# Side-chain changes in a minibinder against a DM2 domain-containing protein

The target was a bacterial DM2 domain-containing protein.

Target sequence: MAETKKKTDGLNRPVQPSPELGAVVGTKPLTRAEVVSAMWAYIKKNSLQDPANKRDILADAKLAKVFGKDKVTMFEMNKLISPHLKPVG

Starting binder sequence: SSEAEMMRELFKVVRKQAEAMPDISFEELLAINKHIIGFFSESNRDYVIRQIRRIWEEAQRKAAQ

Modelled complex:
């Protein structure tokens, strides 16, 4: 009867962003979904998608410290944030 | 064409996510890919979501072994 709720609760443990990622998404622990949502909110707020190719993200100074380069695809972005997340506890 | 390329790239990423996070729910897997899914046409979006579920189910079966 309550099988699916436990799965979700146990799987959404917070992660600690690195200092570099924290400049973009905040320094408090949050779930991986919250990190990705905060990154997209930042990207959209700062108009960081390449207008000629919306799959590309043009890193500003903060994102460049996270990605290690100035231009990444949105697929690469999801891969490159993993080293910036550490499990809490 | 270009949507097909985007689908292939997305499915590669989703497979790695589901394998790296065996405890992830289907809903969370969708949530972390929501903005990329939004690039697809409405008719292809349903297909993409169905394929993500199949990828997630496969990863769940492997994790249960």
């Amino acid at each position: 009867m309550a099988e699916t709720k436990k799965k979700t609760d146990g799987l959404n443990r917070p992660v600690q962003p690195s200092p570099e990622l924290g400049a973009v998404v905040g320094t408090k622990p949050l779930t991986r979904a919250e990190v990705v949502s905060a990154m997209w909110a930042y990207i959209k707020k700062n108009s960081l998608q390449d207008p000629a190719n919306k799959r590309d993200i043009l890193a500003d100074a903060k994102l460049a410290k996270v990605f290690g380069k100035d231009k990444v695809t949105m697929f690469e972005m999801n891969k490159l944030i993993s080293p910036h997340l550490k499990p809490v506890g | 064409s270009s949507e097909a390329e985007m689908m292939r790239e997305l499915f590669k990423v989703v497979r790695k996510q589901a394998e790296a996070m065996p405890d992830i729910s289907f809903e969370e897997l969708l949530a972390i890919n929501k903005h990329i899914i939004g690039f697809f046409s409405e008719s292809n979006r349903d297909y993409v979501i169905r394929q993500i579920r199949r990828i997630w189910e496969e990863a769940q079966r492997k994790a249960a072994q």

All structures and binding effects here are model predictions, and experiments might show something different.

## The helix faces opposite target Ala33, Trp40 and Phe75

Changing binder Ile32 to Phe, in helix 2, lowered predicted affinity relative to the starting design, which served as the first reference. Ile32 had rested against target Ala33. The variant could not be placed reliably on the target, so the ring's contacts remained unknown.

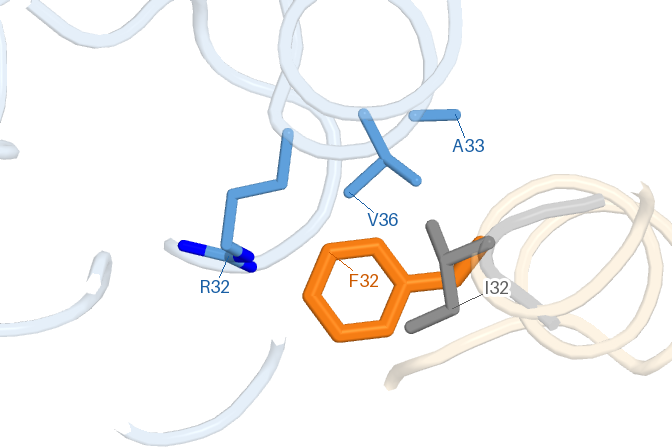
Binder Ile32 to Phe, with the old side chain gray, the new one orange, and target Arg32, Ala33 and Val36 blue. In every panel, a dashed line is a polar contact in that particular model; some don't hold up in repeat predictions, and the text doesn't count them.

Binder Met21 to Leu, in a loop, together with His35 to Tyr, in helix 2, was inferior by the score. Met21 had lain against target Arg32 and His35 against target Trp40. The new binding geometry was uncertain, and neither change could be blamed alone.

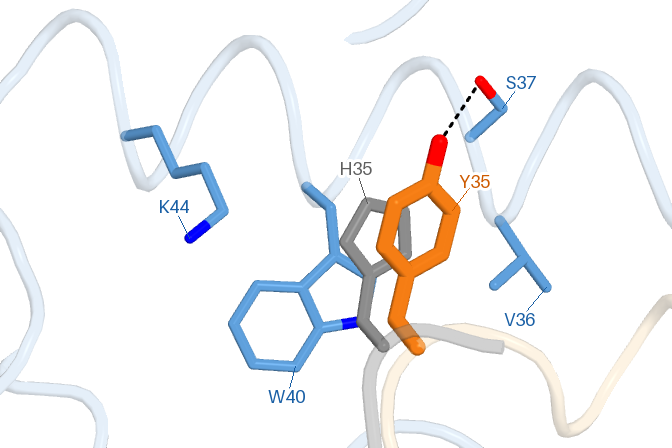
Binder His35 to Tyr, with target Val36, Ser37, Trp40 and Lys44.

Pairing binder His35 to Asp with Phe39 to Thr, both in helix 2, gave a predicted loss. The original rings had met target Trp40 (His35) and target Lys54 and Met74 (Phe39). Two smaller polar groups may have covered this surface poorly, but no dependable complex emerged to show it.

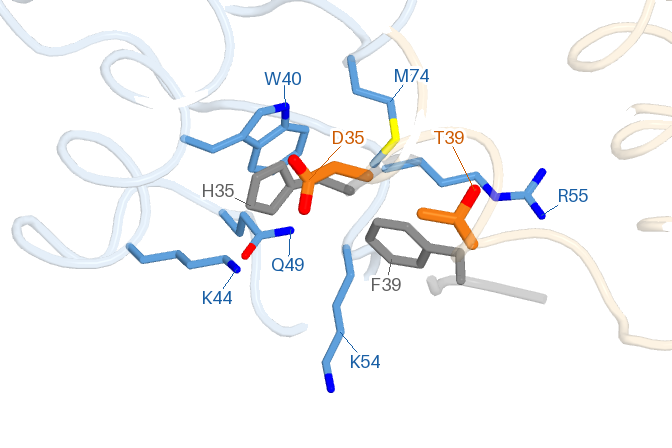
Binder His35 to Asp and Phe39 to Thr, with target residues including Trp40, Lys54 and Met74.

Predicted affinity fell with binder Glu9 to Val, in helix 1. Although charged, Glu9 had leaned on target Phe75, as glutamate can through its methylene groups. Valine's shorter reach or lower helix propensity might account for the result, though the variant's placement was unresolved.

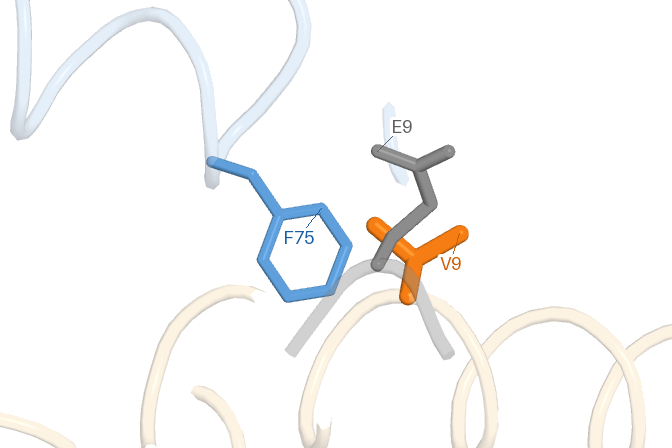
Binder Glu9 to Val, beside target Phe75.

Binder His35 to Met was inferior to the reference by the score. A flexible thioether replaced the ring that had touched target Trp40, and the model found no convincing binding mode. Hydrophobicity alone seemed insufficient here.

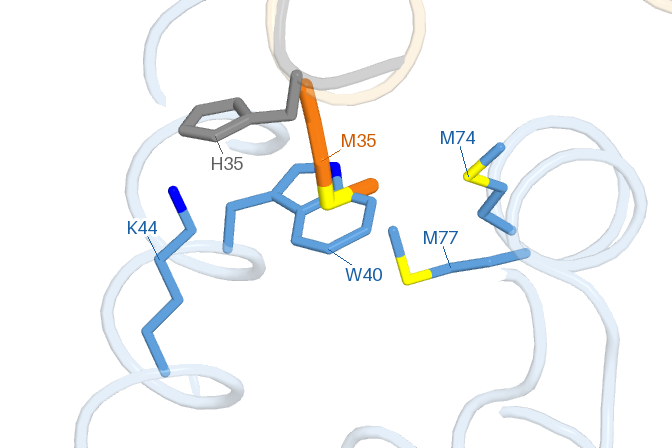
Binder His35 to Met, laid onto the earlier design's pose, with target Trp40, Lys44, Met74 and Met77.

Changing binder His35 to Gly produced a predicted loss. Glycine left no side chain to meet target Trp40 and may also have loosened helix 2. Without a trustworthy arrangement of the chains, these effects could not be separated.

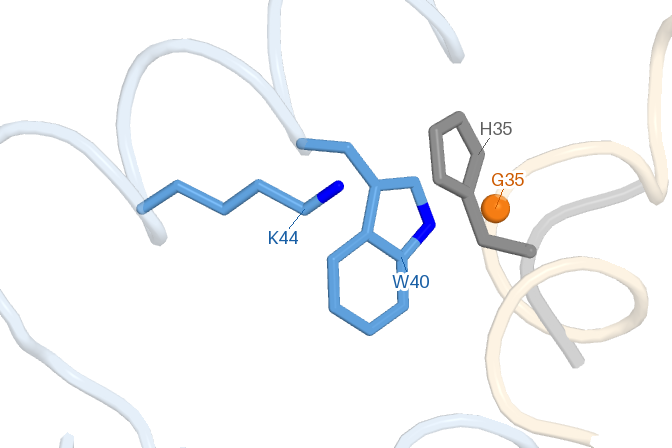
Binder His35 to Gly, with target Trp40 and Lys44.

With binder His35 to Leu and Gln60 to Tyr, the latter in helix 3, predicted affinity fell. The variant replaced both the ring beside target Trp40 and the amide that had hydrogen-bonded to target Lys7. Its position on the target was doubtful, and each change's share was unknown.

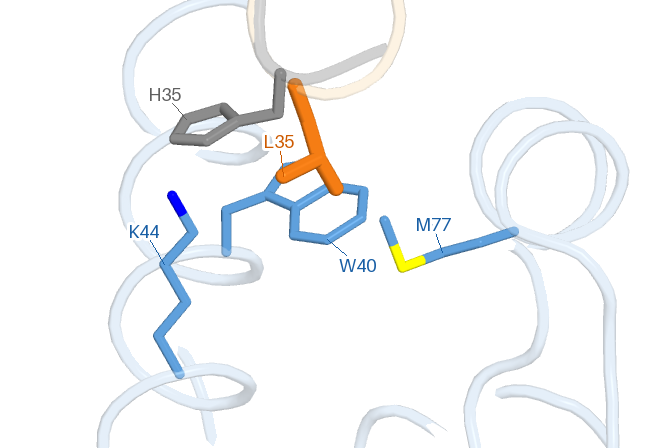
Binder His35 to Leu, laid onto the earlier design's pose, with target Trp40, Lys44 and Met77.

Binder Met6 to Glu, in helix 1, plus Ile36 to Leu, in helix 2, brought a predicted loss. Met6 had contacted target Arg55, and Ile36 target Met74 and Phe75. Glutamate could in principle pair with arginine, but the modelled complex was too uncertain to show this or to implicate either change.

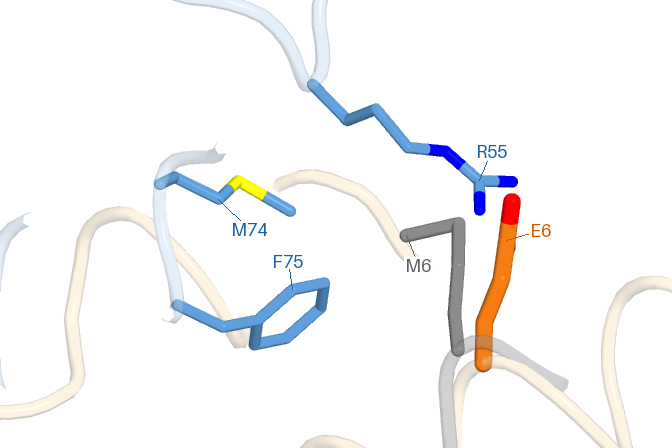
Binder Met6 to Glu, laid onto the earlier design's pose, with target Arg55, Met74 and Phe75.

Binder His35 to Phe proved inferior by the score. An aromatic ring remained available for target Trp40, yet no reliable binding mode resulted. This suggested that histidine's smaller size or polar nitrogens mattered beyond its aromatic character.

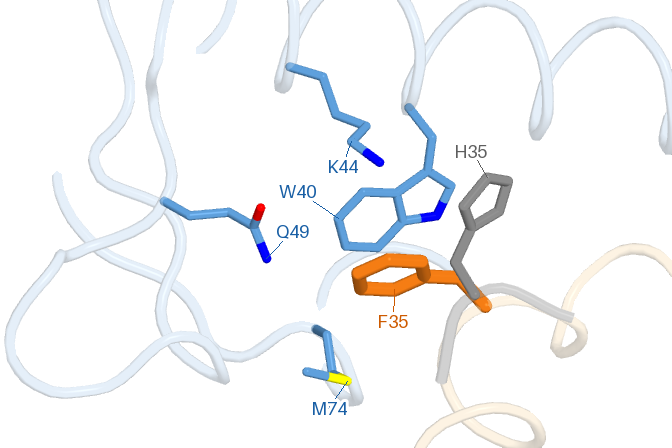
Binder His35 to Phe, with target Trp40, Lys44, Gln49 and Met74.

## Around target Asn78 and Phe75

Binder Ile32 to Tyr left predicted affinity about the same. Where isoleucine had met target Ala33, tyrosine reached target Leu11, Arg32, Val36 and Asn78. Its hydroxyl may have suited this partly polar site better than the bare ring of phenylalanine, but broader contact brought no advantage. The starting design remained the reference.

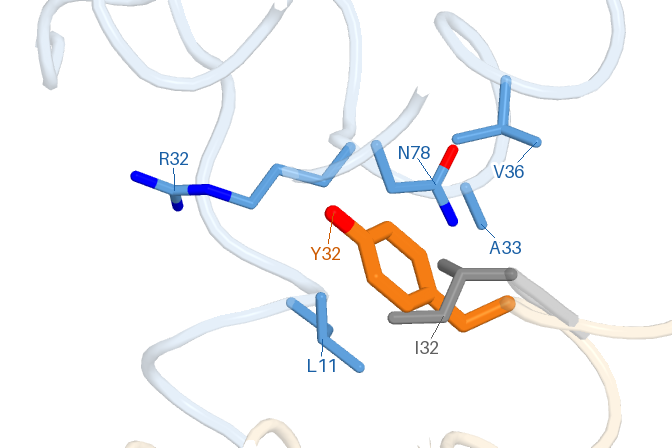
Binder Ile32 to Tyr, with target Leu11, Arg32, Ala33, Val36 and Asn78.

Binder Gln17 to Glu, in helix 1, gave a large predicted gain and became the reference. Glutamine had only grazed target Asn78, whereas glutamate hydrogen-bonded to it, plausibly because a carboxylate is a stronger acceptor than an amide. Binder Met21 and Ile24 also gained contact with target Leu11, so the benefit may have extended beyond that bond.

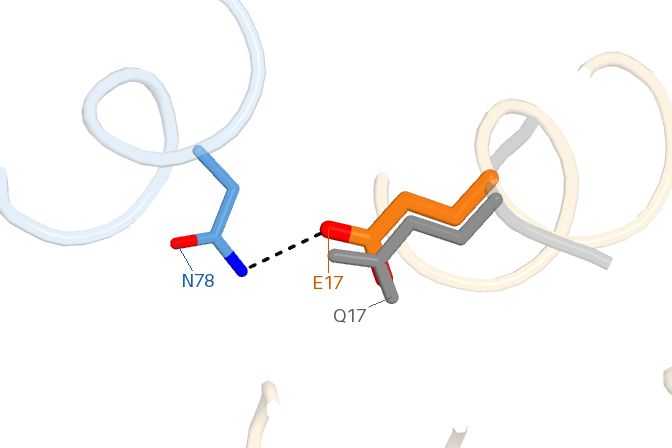
Binder Gln17 to Glu, beside target Asn78.

With binder Val13 to Ala, in helix 1, predicted affinity rose, and the change joined Glu17 in the reference. Alanine kept valine's contact with target Phe75, while binder Leu10 newly reached that ring and Glu17 settled against target Asn78. The smaller, helix-favoring residue may have let helix 1 sit closer.

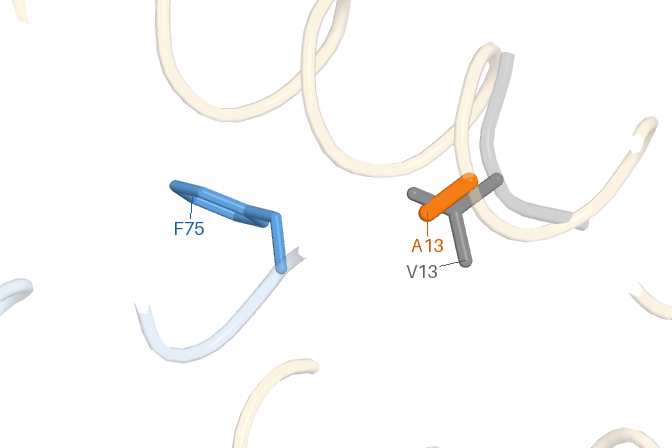
Binder Val13 to Ala, beside target Phe75.

## The start of helix 1 and target Arg55

Changing binder Met6 to Phe caused a large predicted loss. In the current reference Met6 touched target Arg55 and Phe75, and phenylalanine had the same partners. The contacts therefore did not explain the drop.

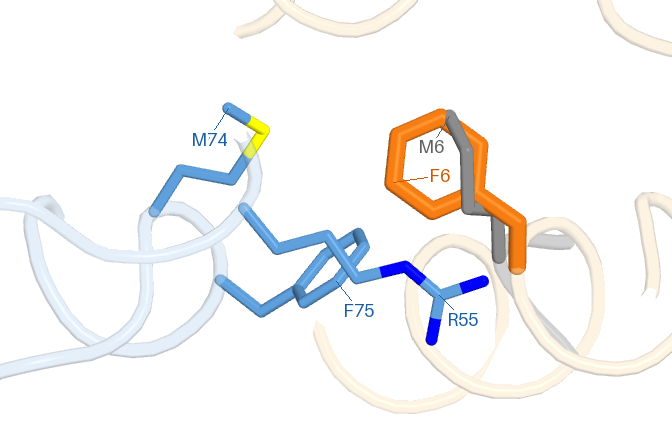
Binder Met6 to Phe, with target Arg55, Met74 and Phe75.

Binder Met6 to Trp was roughly level with the reference by the score and was not kept. The indole retained contact with target Arg55 and Phe75 and added target Met74. Since this larger ring was tolerated, bulk alone was an unlikely reason for the phenylalanine result.

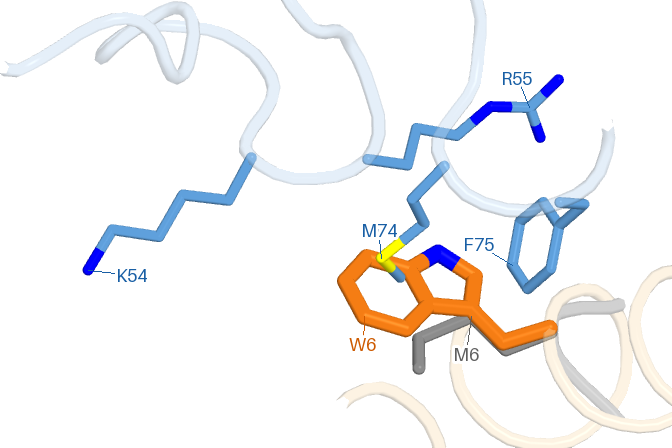
Binder Met6 to Trp, with target Lys54, Arg55, Met74 and Phe75.

## Helix 2 and the loop near target Arg32

Predicted affinity fell on changing binder Ile32 to Gly. In the reference, isoleucine lay against target Arg32, Ala33, Val36 and Asn78, with a backbone hydrogen bond to Asn78. Glycine preserved only that bond. A new salt bridge from binder Glu17 to target Arg32 and contact between binder Phe39 and target Trp40 apparently could not offset the lost packing or added helix flexibility.

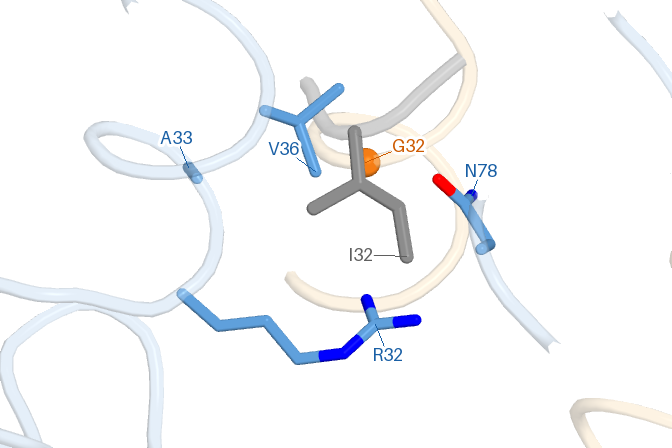
Binder Ile32 to Gly, with target Arg32, Ala33, Val36 and Asn78.

Binder Met21 to Val made little difference to predicted affinity, so methionine stayed. Both loop side chains contacted target Arg32. Binder Asp23 and Glu28 gained salt bridges to target Arg13 without a net benefit, perhaps because such ion pairs compete with water.

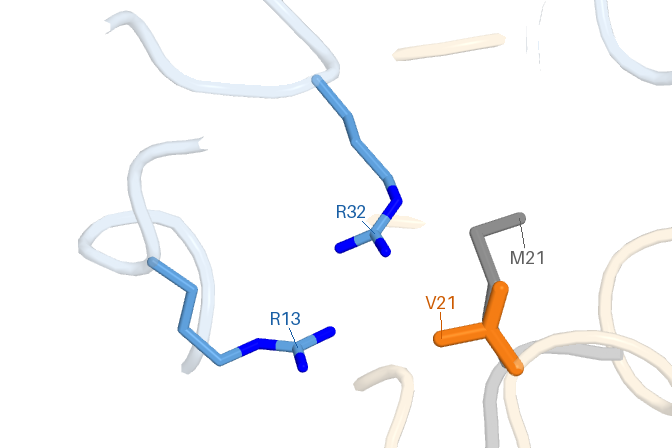
Binder Met21 to Val, with target Arg13 and Arg32.

## Helix 2 near target Met74

Binder Ala4 to Glu, in helix 1, combined with Phe39 to Glu was superior by the score and became the reference. Position 4 had no consistent target contact before or after. Position 39 traded contact with target Met74 for a glancing approach to target Lys44, and binder Glu28 gained contact with target Gly10. Added negative charge may have complemented the target's nearby basic residues, but neither change was tested alone.

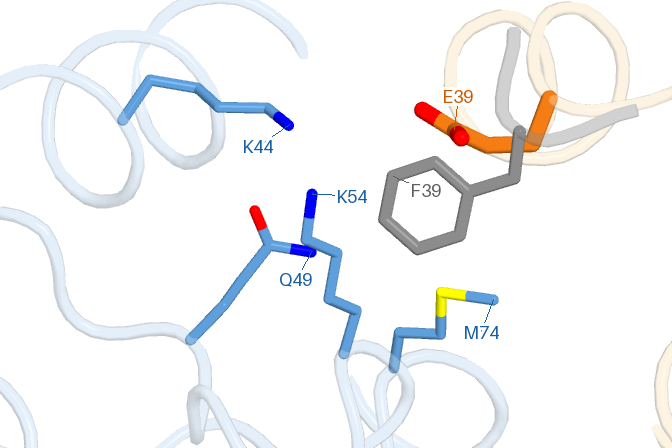
Binder Phe39 to Glu, with target Lys44, Gln49, Lys54 and Met74.

Binder Ile36 to Ala resulted in a predicted loss. Isoleucine had spanned target Met74 and Phe75, while alanine reached only Phe75, and the backbone hydrogen bond between binder Ser2 and target Arg55 disappeared. Binder Glu39 gained a salt bridge to target Lys54 and contact with Met74, which seemingly could not replace the missing hydrophobic bulk.

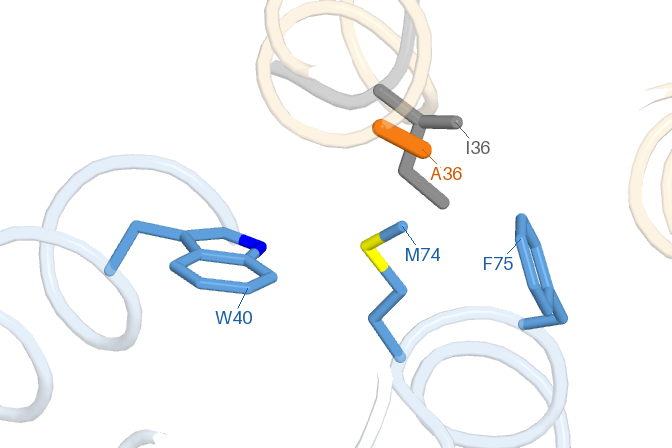
Binder Ile36 to Ala, with target Trp40, Met74 and Phe75.

## The interface as a whole

The best design carried Ala4 to Glu, Val13 to Ala, Gln17 to Glu and Phe39 to Glu. It was far superior to the start by the score, and its interface was predicted with confidence.

Final binder sequence: SSEEEMMRELFKAVRKEAEAMPDISFEELLAINKHIIGEFSESNRDYVIRQIRRIWEEAQRKAAQ

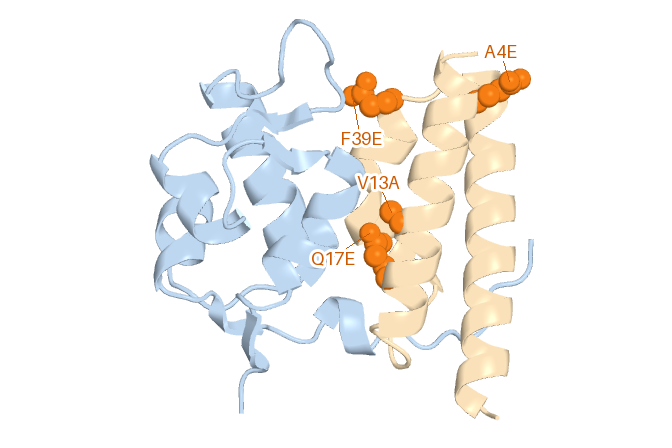
The final complex, with the target pale blue, the binder pale orange and side chains that differ from the start as orange spheres.

The predictions favored a binder that surrounded target Phe75 with Met6, Glu9, Leu10, Ala13 and Ile36. The preferred size depended on the position: alanine outperformed valine at 13, whereas position 36 did better with isoleucine than alanine. Target Asn78 formed a second anchor, best served by a carboxylate at binder position 17 alongside the packing and backbone hydrogen bond of Ile32. Opposite target Trp40, binder His35 was preferred to every replacement tried, although some were tested only with a second change. Glutamates at binder positions 4 and 39 were favored as a pair.

The predictions argued against replacing binder His35, trimming Ile32 to Gly or Ile36 to Ala, and placing valine at 9 or phenylalanine at 6 or 32. Binder Trp6, Val21 and Tyr32 were tolerated, but their added contacts brought no predicted gain.